An exposed stretch of β-sheet poses a twofold chemical problem: its backbone needs hydrogen-bond partners in the proper register, while its nonpolar side chains need cover that does not strand the charged groups nearby. The target here, a Rieske domain-containing protein from Mortierellaceae, offered such a site to a nanobody.

Target sequence: MIKVIEIPQPGRYPPQKRIAVSFFHNKWYAFINICPHQGSALSRGTMTDIEDMGIVWGAGVTCSLHSWTFDVSSGQSDSTRFVIDTHDVKEIDGHVFVSEKPKNGHIAGPRRDFGGREMN

Starting nanobody: DVQLVESGGGLVQPGGSLRLSCAASGRTSSISLTGWFRQAPGKEREFVVAITRGGYTLDAVSLEGRFTISRDNAKNTVYLQINSLRPEDTAVYYCASALKPIFIIPDYEGAYDYWGQGTLVTVSS

Folding the sequences together gives this model.
């Protein structure tokens, strides 16, 4: 369901970056594989629709530990002021291209990645 | 068993243009992505632009579209056209190729399997 790409970054912080990648409702999504609450892997969570008044406005990932849901486009959540990094992803010629740089760097809010280590 | 050779670097004046070439040899049919990176003196190497086997291009937003990538499949050669050259474009330019993984991270250096030796571009008045 949710796949993980590991990006070793020798000599850089964080020394390991993990990007979760998911195909959900006919679209690819990519986001940092760390919940900012306690560092659990978001890949253990669930992709969900984000809806208001019965209208689906987007997609989210819900952390398995405390049920925080992050919008996988903006990286924002109604549950917390933390923002998760989200990444560009496109499928071209049978390959899935994922950007290393986050697409949502302009979105204000604290990021917390626990040094790239999975906690809990 | 892929070799990449860059050429076309040199000294140019600000506002000028330059075309770099990346000639590939060996097992070129396995290449799914070819990218250009550059390294200015005292700086880390940075992503410039990439092109897929099918012709889809991916570029660094900060370069404002001044860099255009193209390919000639008959010659196994990828070109980088650099327009409106500025002194800050002075760098060694490297081409790199990635083979056929399902997941490809075009702006990450570690995603590329083979690298050329680089060609120097100097922009000065």
């Amino acid at each position: 369901m949710i796949k993980v790409i590991e990006i070793p970054q020798p000599g850089r912080y964080p020394p390991q970056k993990r990007i979760a990648v998911s195909f959900f409702h006919n679209k690819w999504y990519a986001f940092i594989n760390i919940c900012p609450h306690q560092g659990s892997a978001l890949s253990r969570g669930t992709m969900t629709d984000i809806e208001d008044m019965g209208i689906v406005w987007g997609a989210g990932v819900t952390c398995s530990l405390h049920s925080w849901t992050f919008d996988v486009s903006s990286g924002q959540s109604d549950s917390t002021r933390f923002v998760i990094d989200t990444h560009d992803v496109k499928e071209i010629d049978g390959h899935v291209f994922v950007s290393e740089k986050p697409k949502n760097g302009h979105i204000a809010g604290p990021r917390r990645d626990f040094g790239g280590r999975e906690m809990n | 068993d892929v070799q990449l050779v860059e050429s076309g670097g040199g000294l140019v004046q600000p506002g000028g243009s330059l075309r770099l070439s990346c000639a590939a040899s060996g097992r070129t049919s396995s290449i799914s992505l070819t990218g250009w990176f550059r390294q200015a003196p005292g700086k880390e190497r940075e992503f410039v632009v990439a092109i897929t086997r099918g012709g889809y291009t991916l570029d660094a937003v900060s370069l404002e579209g001044r860099f255009t990538i193209s390919r000639d499949n008959a010659k196994n050669t990828v070109y980088l056209q650099i327009n409106s050259l500025r002194p800050e474009d002075t760098a060694v330019y490297y081409c790199a190729s990635a083979l056929k993984p399902i997941f490809i991270i075009p702006d990450y250096e570690g995603a590329y399997d083979y690298w050329g030796q680089g060609t120097l571009v100097t922009v000065s008045s």

Residues are numbered sequentially along each chain, not by an antibody scheme. All structures and effects on binding were computed, so they are plausible estimates rather than measurements.

In the starting model, CDR3 ran alongside a target strand, pairing the backbone of binder I102 and I104 with target V96 and V98. Binder F103, I105 and Y108 covered a patch including target I5, I7 and V21, while binder L33, T52, L58, I104 and P106 surrounded target F97. Each mutant was made from, and compared with, the best design so far, called the working design.

## Mutant 1: S32H and I105N

S32H in CDR1 with I105N in CDR3 ranked worse and was not kept. Binder S32 had only grazed target H95, whereas I105 had rested against target I5, I7, V98, S99 and E100. The mutant could not be placed reliably. A polar amide probably suited that largely nonpolar surface poorly, although the histidine may have contributed.

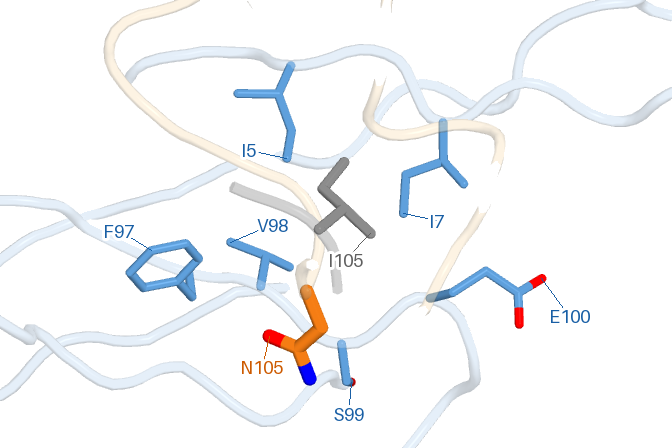
I105N is shown with the old side chain in gray, the new one in orange, and target residues including I5, I7 and V98 in blue. These views use one predicted model apiece and draw its polar contacts as dashes; the text follows the consensus of the predictions, so the two can differ.

## Mutant 2: G54D

G54D in CDR2 was expected to hurt binding and was set aside. The glycine had lain just within reach of target D93, and no dependable pose emerged for its replacement. Repulsion between neighboring carboxylates is one possible cause, and loss of glycine's backbone freedom is another.

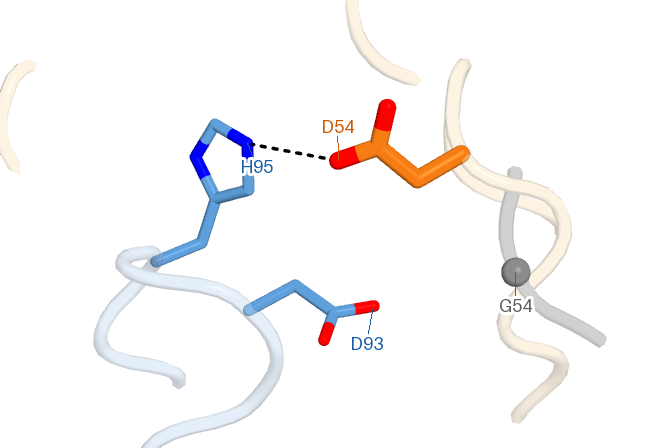
G54D is shown beside target D93 and H95.

## Mutant 3: S32A and I102G

S32A with the CDR3 edit I102G was superior by the score, and both entered the working design. A32 settled against target H95, which serine had only brushed. G102 lost the backbone hydrogen bond to target V96. Elsewhere, binder D107 gained a hydrogen bond to target S99, while binder P101 lost its bond to target H95, and binder I105 and Y108 lost packing on target V98 and E100, respectively. This mixed exchange did not clearly explain the gain, and neither edit was tested alone.

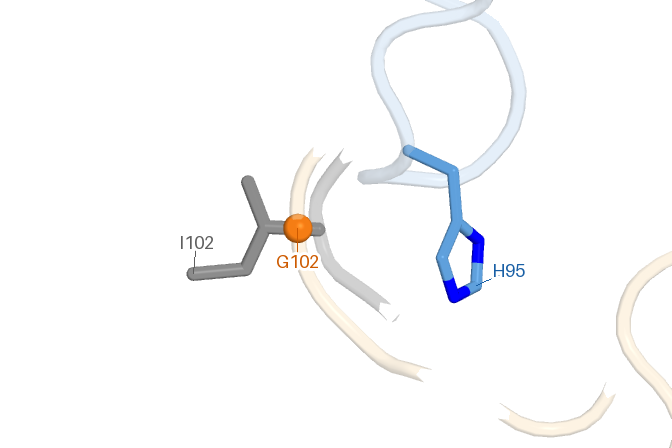
I102G is shown with target H95.

## Mutant 4: K100E

K100E in CDR3 left the ranking about the same and was not adopted. Glutamate lay against target H95, which lysine had scarcely reached. Since reversing the charge mattered so little, this position apparently had no strong electrostatic preference.

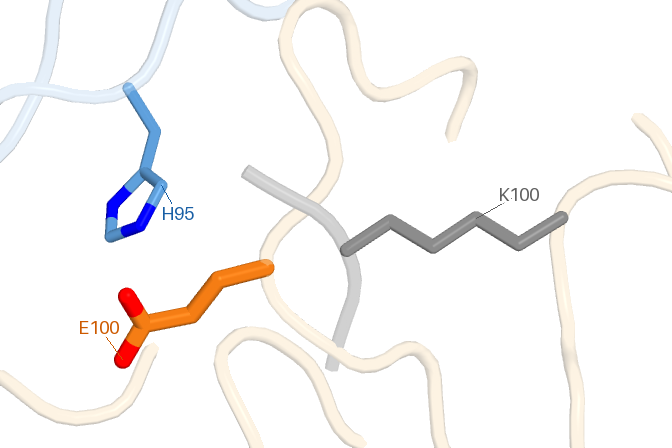
K100E is shown next to target H95.

## Mutant 5: A32H and I105G

A32H with I105G was predicted to diminish binding greatly, so the working design stood. A32 had contacted target H95, and I105 had covered target I5, I7 and E100; the mutant had no trustworthy pose. Removing the isoleucine side chain probably uncovered nonpolar surface. However, both replacements of I105 came with histidine at binder position 32, so the two effects could not be separated.

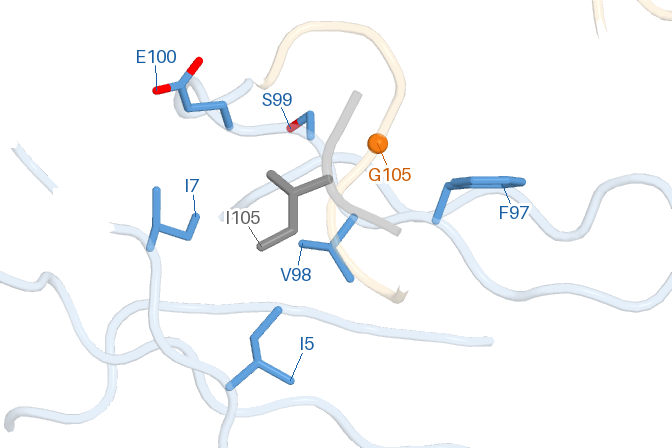
I105G is shown with target I5, I7 and F97 through E100.

## Mutant 6: F103S and I104V

The CDR3 pair F103S and I104V ranked far worse and was discarded. F103 had nestled among target K3, I5, V21, W28 and V96. I104 had leaned on target H95 and F97 while its backbone paired with target V96 and V98. The mutant's placement was uncertain, but both edits removed nonpolar bulk from the center of the interface, which plausibly left the paired strand poorly supported.

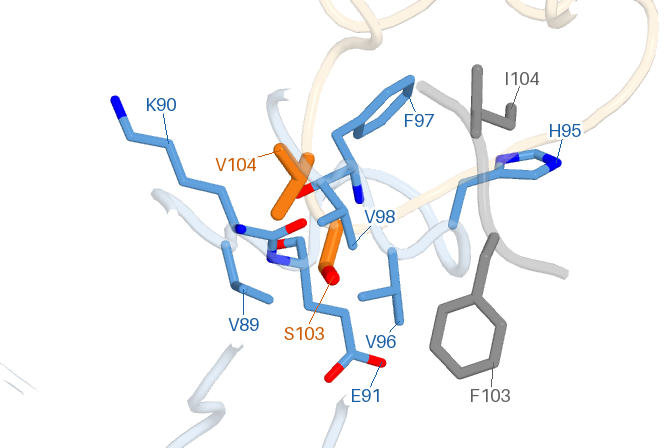
F103S and I104V are overlaid on the earlier design's pose, with target residues including H95 through V98.

## Mutant 7: Y108M

Y108M in CDR3 was expected to reduce affinity sharply, and tyrosine was retained. It had packed against target I7 and hydrogen-bonded to the backbone of target P8. With methionine, no reliable complex was predicted. This single edit suggested that a flexible nonpolar chain could not stand in for a rigid ring bearing a hydroxyl.

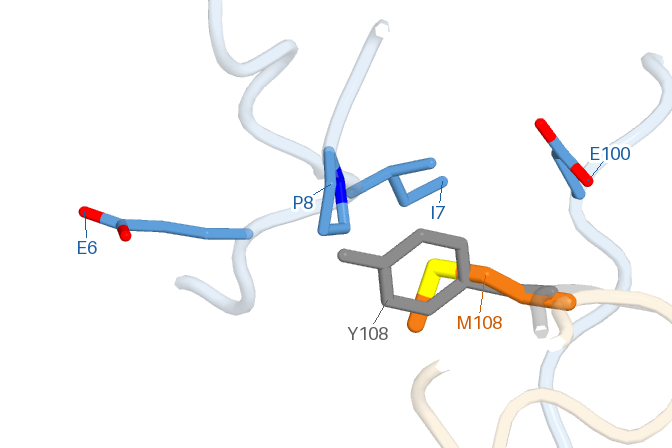
Y108M is shown with target E6, I7, P8 and E100.

## Mutant 8: T52Y and F103W

T52Y in CDR2 with F103W was far inferior by the score and went no further. T52 had bordered target F97, and F103 had filled the patch around target I5, V21 and W28. The new contacts could not be assigned with confidence. Both replacements were larger, so crowding at either position may have been responsible.

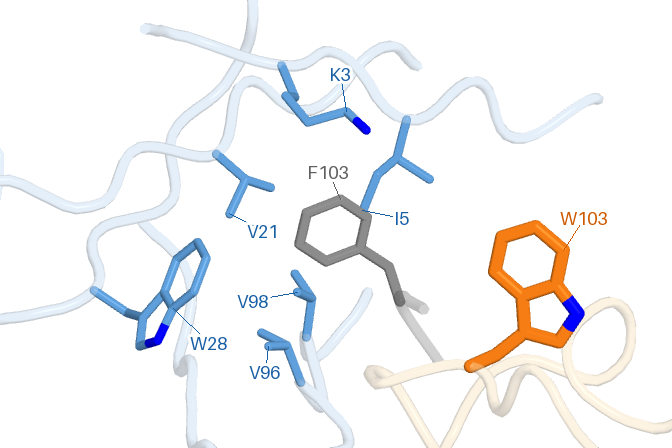
F103W is overlaid on the earlier design's pose, among target K3, I5, V21, W28, V96 and V98.

## Mutant 9: I104L and D107Y

I104L with D107Y, both in CDR3, was expected to hurt binding badly and was dropped. I104 had formed part of the strand pairing, and D107 had hydrogen-bonded to target S99 and the backbone of target E100 and K101. No convincing pose remained. Leucine lacks the β-branching that favors strands, and tyrosine cannot mimic a compact carboxylate, so either change could have mattered.

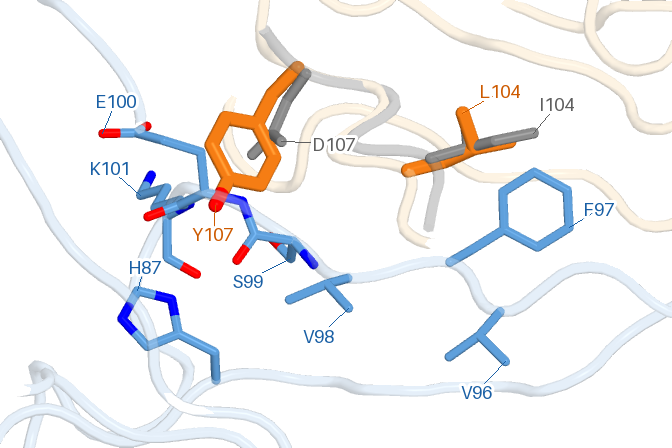
D107Y and I104L are overlaid on the earlier design's pose, with target H87 and V96 through K101.

## Mutant 10: G102F

G102F was predicted to boost binding and joined the working design. Glycine had hardly met target V96, but phenylalanine packed against both V96 and W28 of the target and restored the backbone hydrogen bond to V96. Binder P101 also regained its backbone bond to target H95. The ring probably helped by covering nonpolar surface and steadying the strand.

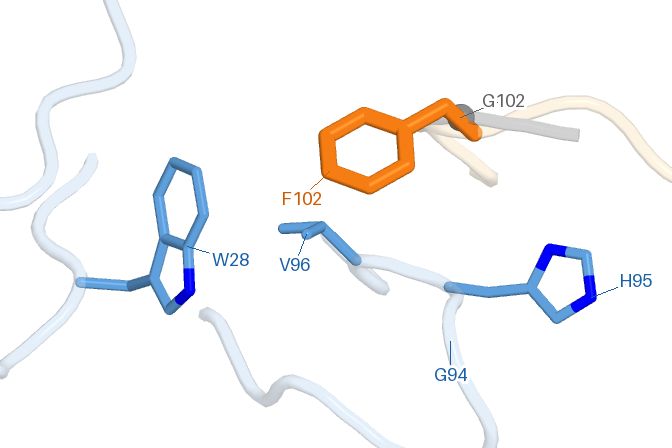
G102F is shown with target W28, G94, H95 and V96.

## Mutant 11: A98I and E109D

A98I with E109D, both in CDR3, ranked better and was carried forward. Binder position 98 had no persistent target contact before or after. D109 formed a salt bridge with target R12 that glutamate had not made, while binder K100 lost packing against target H95. The shorter acid may have positioned its charge better, but an indirect effect of I98 on the loop was also possible.

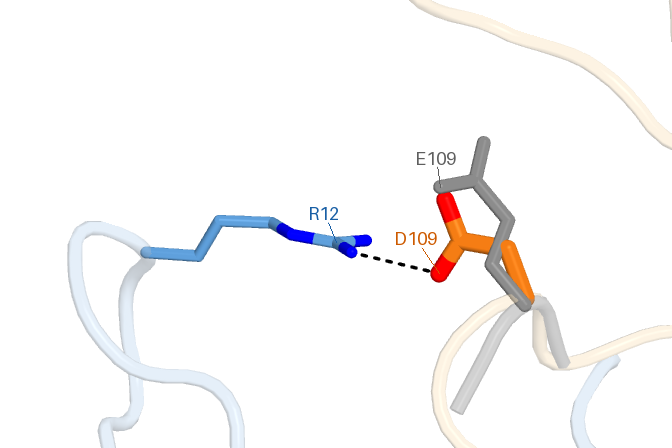
E109D is shown with target R12.

## Mutant 12: S29F, L99R, K100E and P101G

Together, S29F in CDR1 and L99R, K100E and P101G in CDR3 were expected to enhance affinity, and all four were kept. Binder positions 29 and 99 remained without steady target contacts. The new glutamate hydrogen-bonded to target H95, which lysine had only skimmed, while G101 gave up proline's backbone bond to that histidine. Binder D107 lost its hydrogen bond to target S99. K100E alone had been neutral earlier, so it may have needed a more flexible neighbor, or the benefit may have come from the other edits.

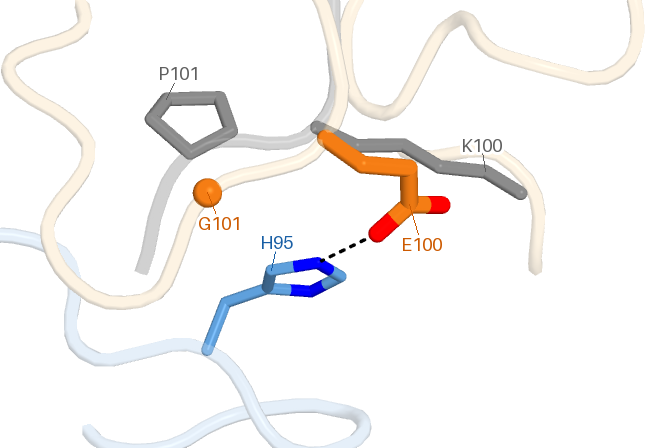
P101G and K100E are shown beside target H95.

## Mutant 13: E100Q and F103S

E100Q with F103S ranked far worse, leaving the working design unchanged. In a shifted pose, binder Q100 bonded to the backbone of target G94 instead of to H95. S103 exchanged packing on target K3, I5, V21 and V96 for hydrogen bonds with target H95, V96 and V98. Binder G101 and T52 gained bonds to target V96 and D93, respectively, but binder T52 and L58 left target F97. A salt bridge that the working design made between framework E44 and target R12 also broke. The added hydrogen bonds apparently could not compensate for these losses.

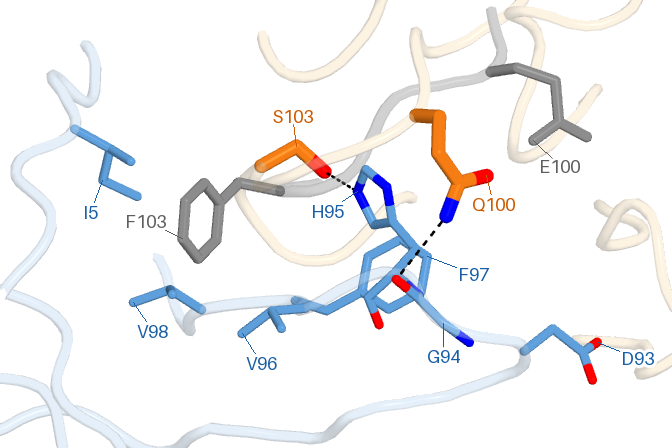
F103S and E100Q are shown with target I5 and D93 through V98.

## Mutant 14: P106G

P106G in CDR3 was predicted to diminish binding severely and was not retained. Proline had rested on target F97, whereas glycine made no lasting contact. The pose moved, binder D107 stopped packing against target S99 and E100, and binder E44 lost its salt bridge to target R12. Proline probably supplied both a nonpolar surface and a backbone constraint that positioned the next residue.

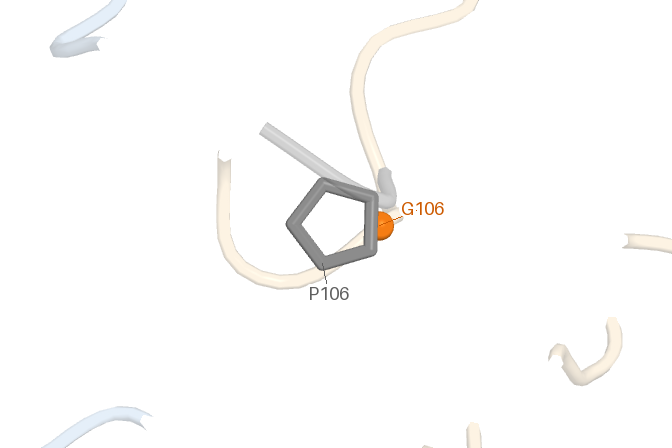
P106G is shown with the old binder laid onto the new pose and no target residue near enough to draw.

## Mutant 15: F103Y and I104T

F103Y with I104T was much inferior by the score and was rejected. F103 had sat against target K3, I5, V21 and V96, and I104 against target H95 and F97; the mutant could not be positioned with confidence. Each edit roughly preserved shape but introduced a hydroxyl, which would be costly to bury without a partner.

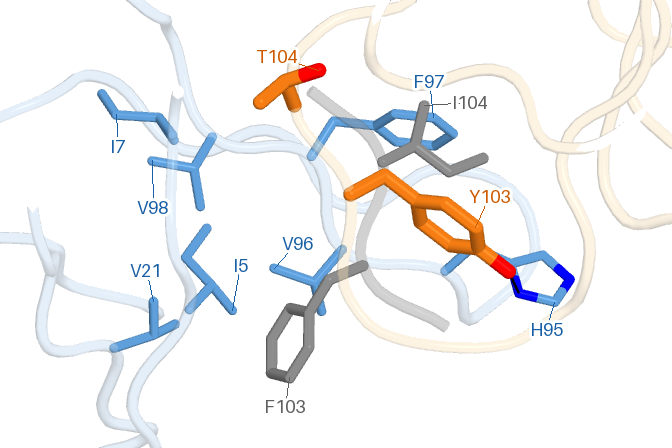
F103Y and I104T are shown with target I5, I7, V21 and H95 through V98.

## Mutant 16: G101S

G101S was expected neither to help nor to hurt appreciably, and glycine stayed. Both residues made only glancing contact with target H95. Binder F103 regained packing on target W28, and binder D109 regained its salt bridge to target R12. Both contacts had lapsed in the working design, and their return without a clear benefit suggested that they were marginal.

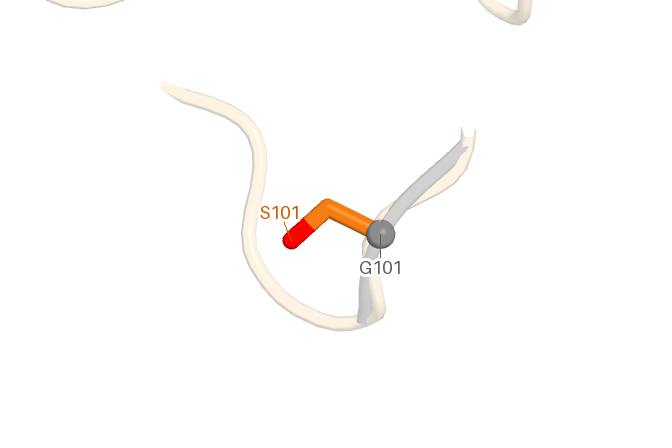
G101S is shown with no target residue close enough to draw.

## Mutant 17: Y56I and Y108K

Y56I in CDR2 with Y108K was expected to reduce affinity greatly, so both tyrosines remained. Y56 had hydrogen-bonded to target K90 and lain against target I92. Y108 had contacted target I7 and E100 and bonded to the backbone of target P8. No credible pose was found. Any attraction between lysine and target E100 apparently failed to offset the removal of two rings and their hydroxyls.

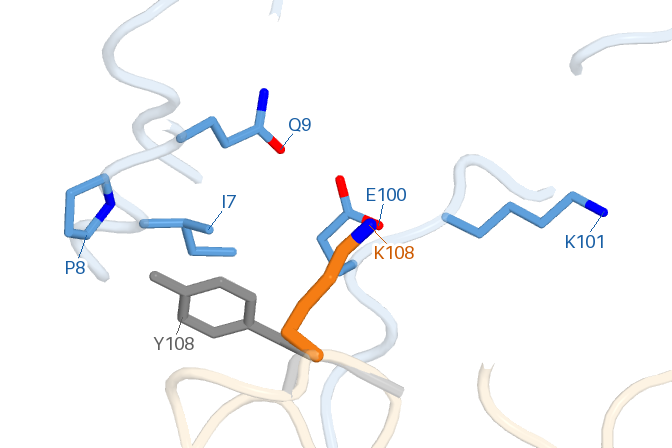
Y108K is overlaid on the earlier design's pose, with target I7, P8, Q9, E100 and K101.

## Mutant 18: D107H and Y108I

D107H with Y108I ranked far worse and was not adopted. Histidine removed a like-charge approach to target E100 but held no steady contact, forfeiting aspartate's packing and its bonds to the backbone of target E100 and K101. I108 packed against target I7, P8 and E100 without tyrosine's hydrogen bond. Binder T52 gained a bond to target D93, and binder E44 lost its bridge to target R12. Packing alone seemed insufficient at this end of the loop.

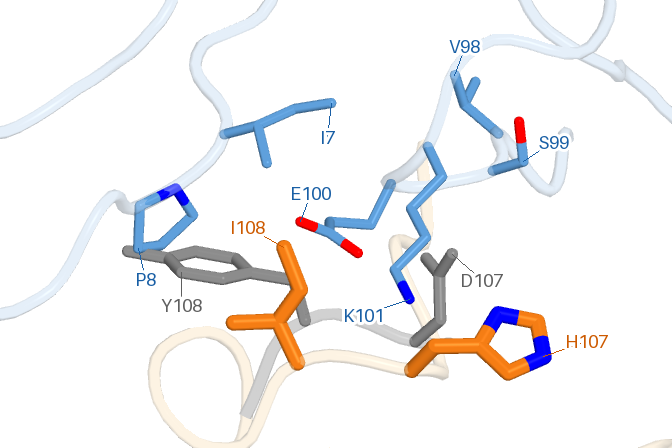
Y108I and D107H are shown with target I7, P8 and V98 through K101.

## The final design and what the predictions favored

Mutant 12 was the best design overall and ranked far better than the start. It carried S29F, S32A, A98I, L99R, K100E, P101G, I102F (by way of glycine) and E109D.

Final nanobody: DVQLVESGGGLVQPGGSLRLSCAASGRTFSIALTGWFRQAPGKEREFVVAITRGGYTLDAVSLEGRFTISRDNAKNTVYLQINSLRPEDTAVYYCASIREGFFIIPDYDGAYDYWGQGTLVTVSS

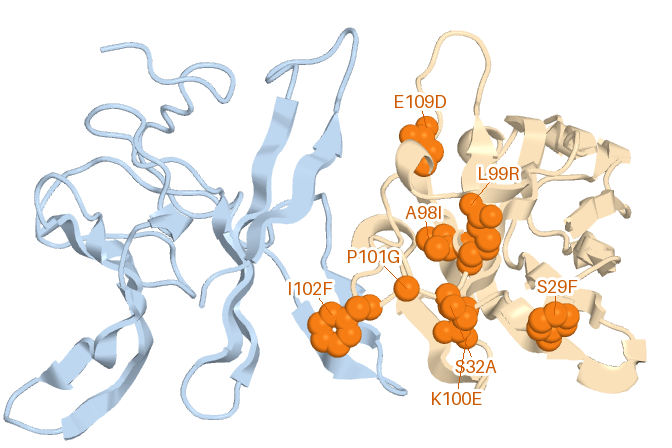
The final complex is shown with the target in pale blue, the binder in pale orange, and side chains that differ from the start as orange spheres.

The predictions favored a CDR3 that paired its backbone with target V96 and V98 and carried closely fitting nonpolar side chains. On the binder, this meant F102 against target W28, F103 against target I5 and V21, I104 and a rigid P106 against target F97, and I105 over target I5 and I7. Beyond that core, they favored hydrogen bonds to the target backbone from the small carboxylate of binder D107 and the aromatic hydroxyl of binder Y108.

Around the rim, binder L33, T52 and L58 enclosed target F97, binder Y56 met target K90 and I92, binder A32 and E100 flanked target H95, and binder E44 paired with target R12. Binder positions 100 and 101 tolerated the single edits tried there.

The clearest changes to avoid were an acid at binder position 54, glycine at 106 and methionine at 108. Combined edits also argued, less directly, against polar or reshaped side chains at binder positions 103 to 105, extra bulk at 32 or 52, and replacement of D107 or Y108.